# Edits to a minibinder for a Vibrio Knr4/Smi1-like protein

Target, a Knr4/Smi1-like domain-containing protein from Vibrio: MISSLSRLYQLNQGVSTKVLRNSVNELPFPLHPSYIELLLISNGLYSEDSLALLEIEVLKSRNDDYEVQIYLPNYVMIGDNGGGVALLMKEGDECLYEVDMGVMDEESMHKSADNLHQFLIELKGKTLDFRE

Starting design, an 87-residue minibinder: MGRRGRRRRERRERIRRRALFLIRDYIRYIRAVIESGGLRRPKMRRQVREILEKIEELMEKYPELAEEISEPAEETLREARELLRRL

A model of the two together, with the target as the first chain:
């Protein structure tokens, strides 16, 4: 996992289990286990193609900035593609979704991938608008 | 004020609030591209030009947002435009 990710992305140091547990307990929304697993590997990440997944320290404030939980209850924005498309996950669903950040509504939402592994590794972090 | 007028004002304010955060996010992305040397790649130059256009459109629609952009963010925009002119 780490070696595959490091070939595609700029990685950060993973969040320690203790810090992550404390951070998750303080959040007003649950995180999907696959995103938690990613945070243990890398606290956020960035690609040359402009994908940016959020560090745990800014997760709440970034979701608050876009009012995600107000307009898309049960969803959490975990990053964006640098071009105005948010990446979202929800509790109980391993799929990755994408939505227009300016509108942030379910009508503009599309499934991006079956799971984070598919998105990051097989699809190389590309949102739908960058796929052929 | 009627229900329709209140809803229209609330939607406008929502879009305006998001416009500021979108502009800040776009500028952060541009800074990351500059610092990684990404503007030497034609694909990245094209993407940054498109993002600069999006910023300009938001600033035209909401001109008051220009006063809410920090000086380092303004410097990022100037640097990006200068680099794109040269490359």
């Amino acid at each position: 996992m780490i070696s595959s990710l490091s070939r595609l992305y700029q990685l950060n140091q993973g969040v320690s289990t203790k810090v992550l547990r404390n951070s998750v307990n303080e959040l007003p929304f649950p995180l999907h286990p696959s995103y938690i697993e990613l945070l243990l590997i890398s606290n956020g990440l960035y690609s040359e193609d402009s994908l940016a997944l959020l560090e745990i320290e800014v997760l709440k404030s970034r979701n608050d900035d876009y009012e995600v939980q107000i307009y898309l209850p049960n969803y959490v924005m975990i990053g964006d593609n640098g071009g105005g498309v948010a990446l979202l996950m929800k509790e109980g669903d391993e799929c990755l979704y994408e939505v227009d950040m300016g509108v942030m509504d379910e009508e503009s939402m599309h499934k991006s991938a079956d799971n984070l592994h598919q998105f990051l590794i097989e699809l190389k972090g590309k949102t739908l608008d960058f796929r052929e | 004020m009627g229900r329709r007028g209140r809803r229209r004002r609330e939607r406008r304010e929502r879009i305006r609030r998001r416009a500021l955060f979108l502009i800040r996010d776009y500028i952060r992305y541009i800074r990351a591209v500059i610092e990684s040397g990404g503007l030497r790649r034609p694909k990245m130059r094209r993407q940054v030009r498109e993002i600069l256009e999006k910023i300009e459109e938001l600033m035209e629609k909401y001109p008051e947002l220009a006063e809410e952009i920090s000086e380092p963010a303004e410097e990022t925009l100037r640097e990006a435009r200068e680099l794109l002119r040269r490359l």

The site comprised helical target residues Arg62, Asp65, Tyr66 and Tyr71, strand residue Ser50, and loops that included Glu48, Glu67, Gly82 to Gly84 and Met101 to Asp105. The binder met it mainly through its first helix. All structures and binding outcomes described here came from computation, and none was measured.

Each variant was made from, and compared with, the best design so far, called the incumbent. Edited positions always belong to the binder.

## Alanine 32 to leucine

Changing alanine 32 to leucine in the first helix was predicted to weaken binding. Alanine had only grazed target Tyr46, and the leucine variant could not be placed reliably on the target. The larger side chain may have lacked room, but no dependable structure showed this. The starting design remained the incumbent.

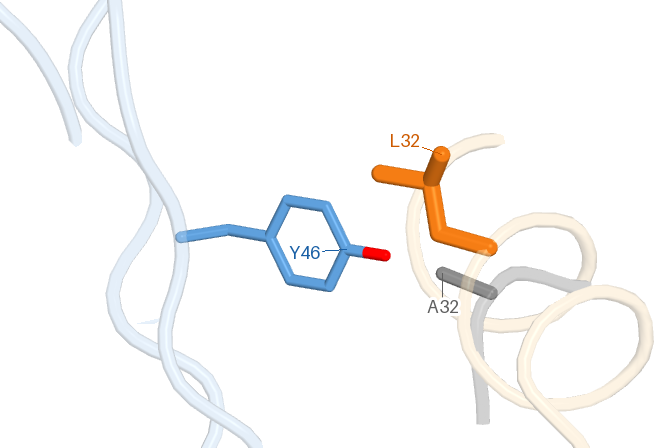
Alanine 32 to leucine near target Tyr46, with the old side chain in gray, the new one in orange and target residues in blue. Dashes in these pictures mark polar contacts in a single prediction; the text follows the consensus of the predictions, so the two can differ.

## Arginine 17 to tyrosine

With arginine 17 to tyrosine, also in the first helix, predicted binding was essentially unchanged. Arginine had formed a salt bridge with target Glu67, whereas tyrosine merely brushed target Asp65. Binder Arg18 gained a hydrogen bond to target Tyr71, and binder Leu22 lost its packing against target Tyr66. The salt bridge appeared dispensable, but the edit was not kept.

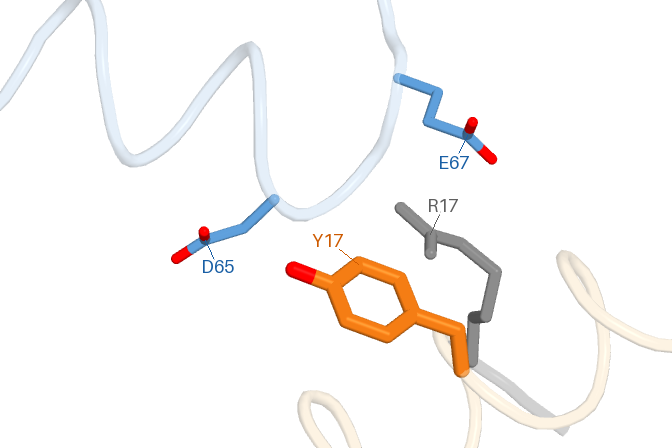
Arginine 17 to tyrosine beside target Asp65 and Glu67.

## Arginine 18 to histidine and phenylalanine 21 to leucine

A variant combining two first-helix edits, arginine 18 to histidine and phenylalanine 21 to leucine, was predicted to bind far more tightly. Arginine had lain against target Tyr71, Gly102 and Met104, hydrogen-bonding to the backbone of Gly102 and Val103. Histidine instead nestled against target Tyr66 and Gly102, with hydrogen bonds to Glu67 and the backbone of Tyr66, Met101 and Gly102. Leucine preserved phenylalanine's contacts with target Asp65 and Tyr66.

A more compact residue at 18 may have fitted better between Tyr66 and the loop, although the edits' contributions could not be separated. Both entered the new incumbent.

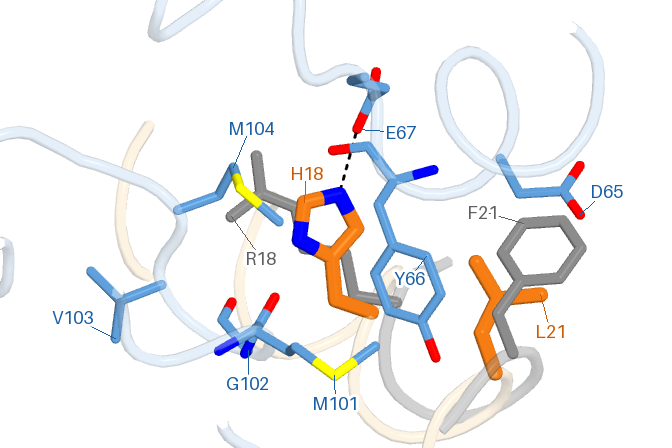
Arginine 18 to histidine and phenylalanine 21 to leucine among target Asp65, Tyr66, Glu67 and Met101 to Met104.

## Glycine 38 to arginine

The loop edit glycine 38 to arginine left predicted binding about the same. Glycine had no consistent partner, while arginine rested against target Glu48 and hydrogen-bonded to its backbone. Other contacts appeared, including binder Gln47 with target Phe130, but binder His18 lost its packing against target Gly102. The added contacts brought no net benefit, and glycine was retained.

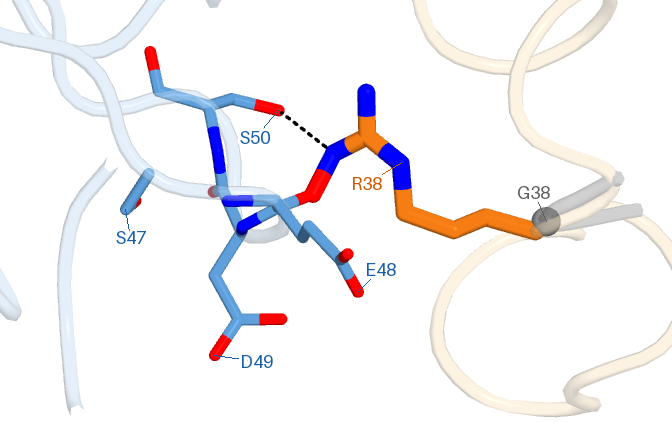
Glycine 38 to arginine near target Ser47 to Ser50, with the old binder laid onto the new pose.

## Arginine 14 to histidine

Weaker binding was predicted for arginine 14 to histidine, in the first helix. Histidine maintained arginine's contact with target Tyr71 and hydrogen bond to the Val103 backbone, but not its salt bridge with Asp105. Binder His18 also lost its hydrogen bond to target Gly102, and binder Ile15 its contact with Val103. The shorter, largely neutral side chain may have supported this region less well, and arginine stayed.

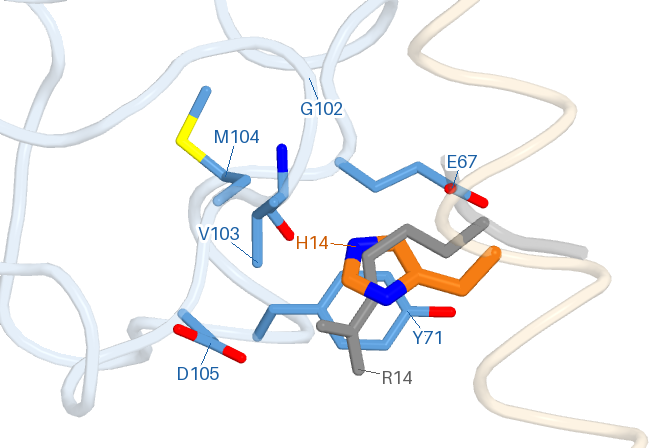
Arginine 14 to histidine beside target Tyr71, Val103 and Asp105.

## Methionine 44 to lysine

In the second helix, methionine 44 to lysine gave a variant predicted to bind more tightly. Methionine had made only glancing contact with target Glu48, whereas lysine donated a hydrogen bond to that residue's backbone. A polar side chain plausibly suited this acidic loop better than a hydrophobic one. The improvement came even though binder Arg14 lost its salt bridge with target Asp105. This variant became the incumbent.

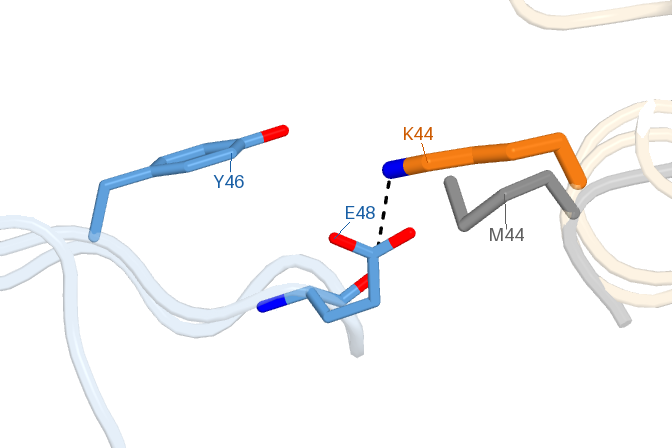
Methionine 44 to lysine near target Tyr46 and Glu48.

## Tyrosine 29 to valine

Tyrosine 29 to valine, in the first helix, was predicted to tighten binding. Tyrosine had leaned on target Ser50, while valine sat against target Gly82, and binder Leu21 gained a backbone hydrogen bond to target Tyr66. Glycine leaves a loop's backbone exposed, so a small hydrophobic neighbour may have let the helix settle more snugly there. Valine was carried forward in the new incumbent.

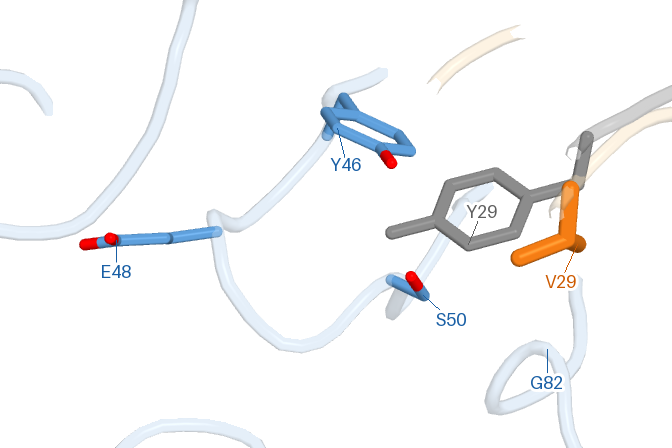
Tyrosine 29 to valine near target Tyr46, Glu48, Ser50 and Gly82.

## Arginine 14 to histidine with Val29 and Lys44

Applied to the updated incumbent, arginine 14 to histidine was predicted to bind more weakly. Both residues contacted target Tyr71 and hydrogen-bonded to the Val103 backbone, but binder His18 again lost its bond to target Gly102. Because this incumbent already lacked the salt bridge from Arg14 to target Asp105, that bridge could not explain arginine's advantage here. The edit was discarded.

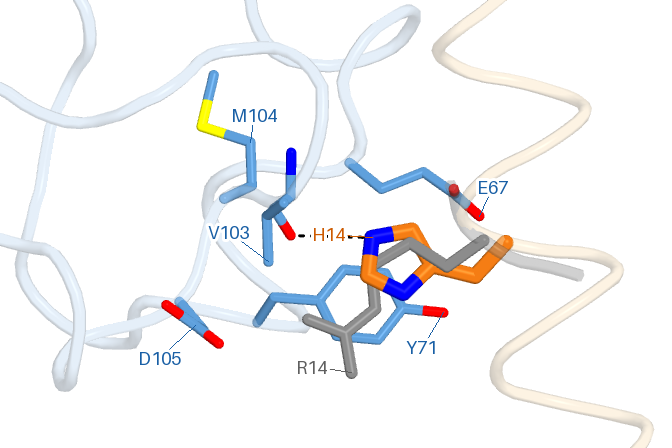
Arginine 14 to histidine near target Glu67, Tyr71 and Val103 to Asp105.

## Leucine 21 to phenylalanine and lysine 44 to glutamate

Together, leucine 21 to phenylalanine and lysine 44 to glutamate made little difference to predicted binding. Phenylalanine reproduced leucine's contacts with target Asp65 and Tyr66. Glutamate lost lysine's hydrogen bond to the target Glu48 backbone and found no stable partner. Unless the edits offset each other, neither leucine nor that hydrogen bond was essential, which left the earlier gain at position 44 only partly explained. Neither edit was adopted.

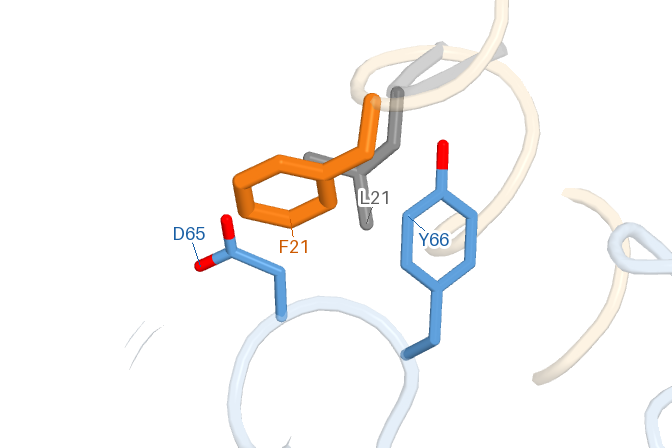
Leucine 21 to phenylalanine beside target Asp65 and Tyr66.

## Tyrosine 26 to phenylalanine

Predicted binding held steady after tyrosine 26 to phenylalanine in the first helix. The ring still covered target Gly83 and Gly84, but tyrosine's hydrogen bond to the Gly83 backbone disappeared. Binder Lys54 formed one there instead, possibly compensating. The ring seemed more important than its hydroxyl, and the incumbent was unchanged.

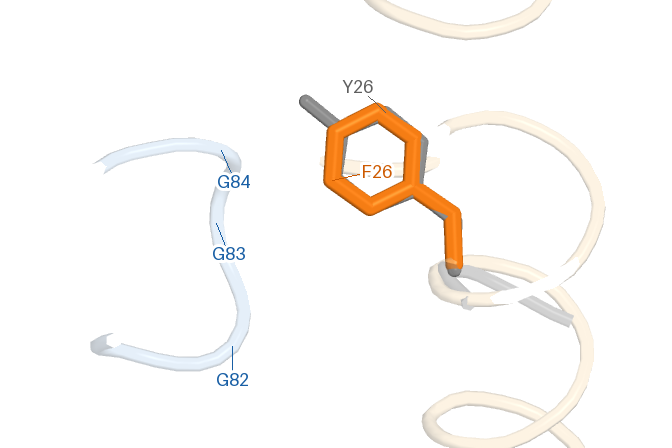
Tyrosine 26 to phenylalanine against target Gly82, Gly83 and Gly84.

## Arginine 14 to tryptophan

The variant carrying arginine 14 to tryptophan was predicted to bind much more weakly. Tryptophan extended the packing from target Tyr71 to Gly102 and Met104, but gave up the hydrogen bond to Val103. Binder Ile15 lost contact with target Val103, and binder His18 lost its bonds to the backbone of target Tyr66 and Met101. The bulky, rigid ring probably disturbed the fit of its neighbours, and it was rejected.

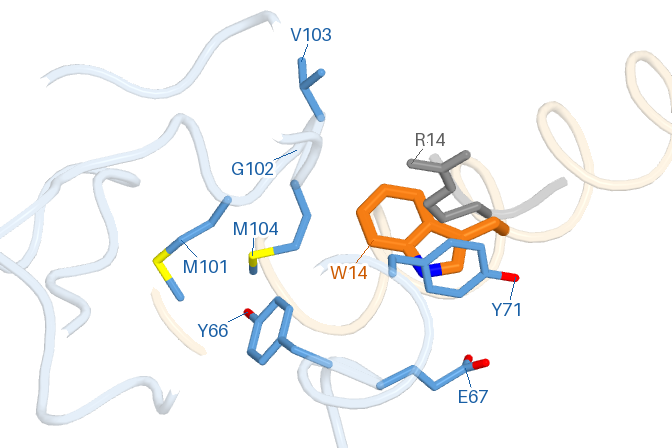
Arginine 14 to tryptophan among target Tyr66, Tyr71 and Met101 to Met104.

## Histidine 18 to leucine

For histidine 18 to leucine, predicted binding was comparable to the incumbent's. Leucine lacked histidine's hydrogen bonds but extended its packing beyond target Tyr66 and Gly102 to Val103 and Met104. Binder Arg14 gained a hydrogen bond to the target Met104 backbone, while binder Arg17 lost one to target Tyr71. Hydrophobic packing apparently substituted for polar bonding, suggesting that size and fit mattered most here. Histidine remained.

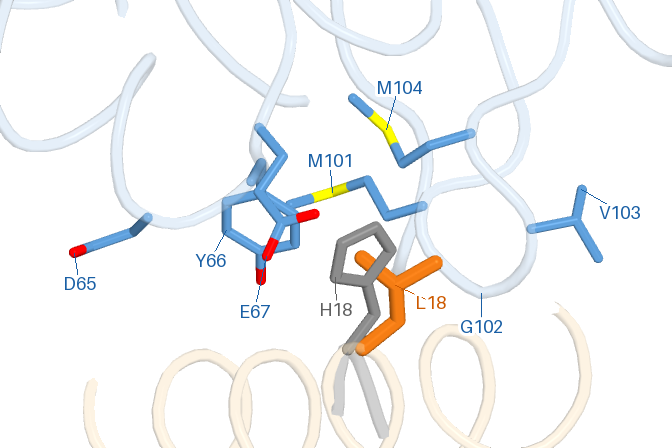
Histidine 18 to leucine between target Tyr66 and Met101 to Met104.

## Arginine 11 to asparagine and leucine 22 to glutamate

Pairing arginine 11 to asparagine with leucine 22 to glutamate, both in the first helix, weakened predicted binding. Asparagine lost arginine's salt bridge with target Asp105 and made no lasting contact. Glutamate kept leucine's contacts with target Tyr66 and Met101 and added a hydrogen bond to the Gly102 backbone, but placed a negative charge near Asp100. Either the lost attraction or the new repulsion could have been responsible. Both edits were dropped.

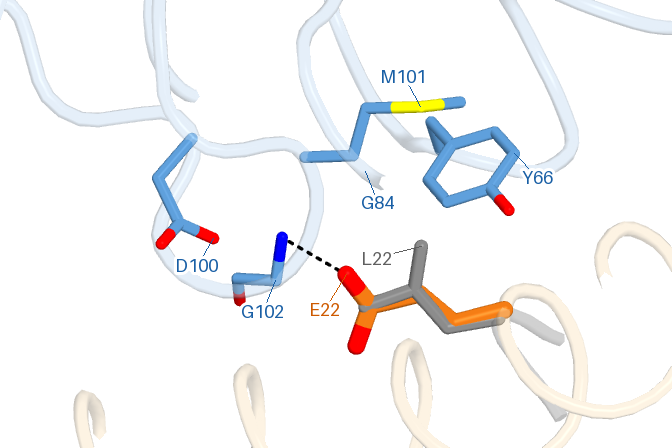
Leucine 22 to glutamate near target Tyr66, Asp100, Met101 and Gly102.

## Isoleucine 15 to leucine

Isoleucine 15 to leucine, in the first helix, had no appreciable effect on predicted binding. Both isomers rested against target Val103. Binder Lys54 gained a hydrogen bond to target Gly83, while binder His18 lost those to Met101 and Gly102, and binder Arg17 its bond to Tyr71. Losing some His18 bonds was therefore not always costly, so such losses were unlikely to explain the position 14 results alone. Isoleucine was kept.

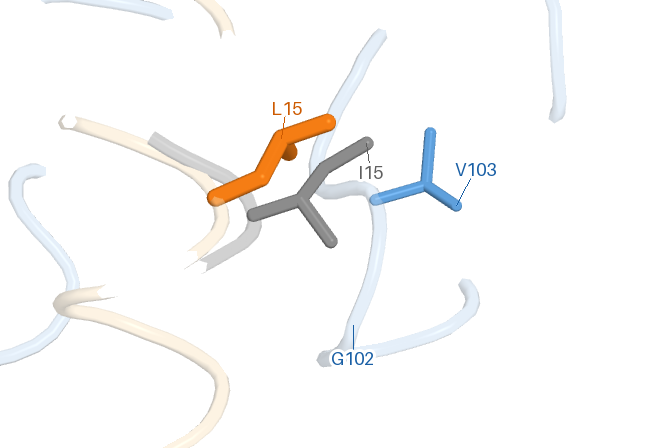
Isoleucine 15 to leucine beside target Gly102 and Val103.

## Aspartate 25 to phenylalanine and glutamine 47 to arginine

With aspartate 25 to phenylalanine in the first helix and glutamine 47 to arginine in the second, the design was predicted to bind far more weakly. Aspartate had formed a salt bridge with target Arg62 and a hydrogen bond to Tyr66, and glutamine had hydrogen-bonded to target Ser50. The variant yielded no trustworthy bound arrangement. Phenylalanine could not have supplied aspartate's polar interactions, but the arginine may also have contributed. The incumbent stood.

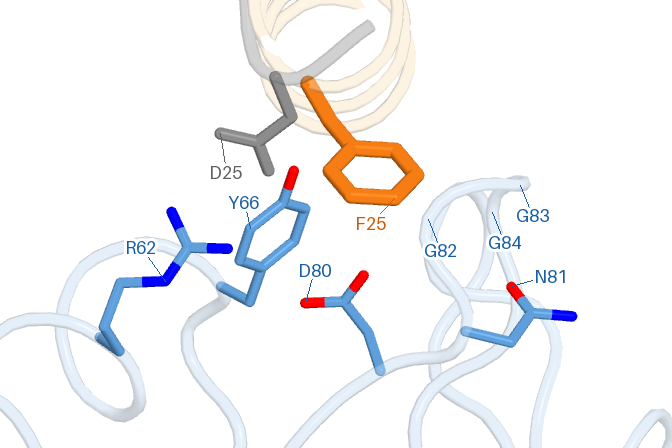
Aspartate 25 to phenylalanine near target Arg62, Tyr66 and Asp80 to Gly84, with the variant laid onto the earlier design's pose.

## Arginine 14 to valine

Changing arginine 14 to valine was predicted to loosen binding. Valine still touched target Tyr71, but arginine's hydrogen bond to the Val103 backbone was gone, as were the bonds from binder His18 to target Met101 and Gly102. Taken with histidine and tryptophan, this suggested that the position suited a long, flexible, positively charged side chain. Arginine was retained.

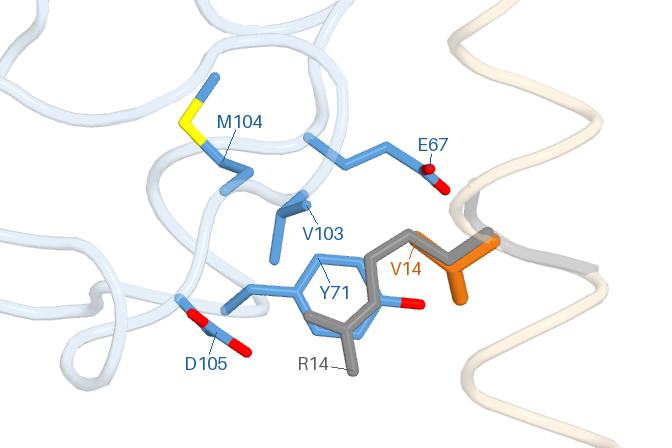
Arginine 14 to valine near target Tyr71, Val103 and Asp105.

## The final design

The best design carried arginine 18 to histidine, phenylalanine 21 to leucine, tyrosine 29 to valine and methionine 44 to lysine. It was predicted to bind far more tightly than the starting design, with a confidently modelled interface.

Final sequence: MGRRGRRRRERRERIRRHALLLIRDYIRVIRAVIESGGLRRPKKRRQVREILEKIEELMEKYPELAEEISEPAEETLREARELLRRL

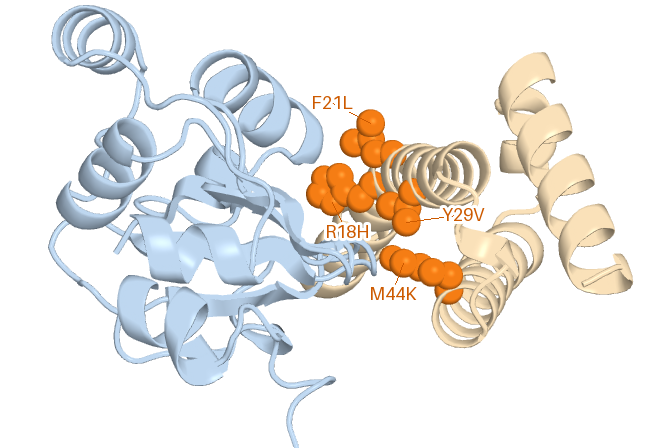
The final complex, with the target in pale blue, the binder in pale orange and side chains that differ from the start as orange spheres.

## What this target wants from a binder

The predictions favored a helix lying along target Tyr66, Tyr71 and the Gly82 to Gly84 and Met101 to Asp105 loops. Arginine was preferred at binder position 14, spanning target Tyr71 and Val103, with a medium-sized residue, histidine or leucine, at 18. Hydrophobic residues served at 15 and 21, an aromatic ring at 26, and valine rather than tyrosine at 29. Lysine outperformed methionine at 44, although its charge was not shown to be necessary.

Binder Arg11, Leu22, Asp25 and Gln47 appeared worth preserving, though they were edited only in pairs. The predictions argued against histidine, valine and especially tryptophan at 14, and against leucine at 32. More tentatively, they disfavored an acid near target Asp100 and a hydrophobic ring facing target Arg62. Overall, they favored side chains that fitted without disturbing their neighbours over those that simply added contacts.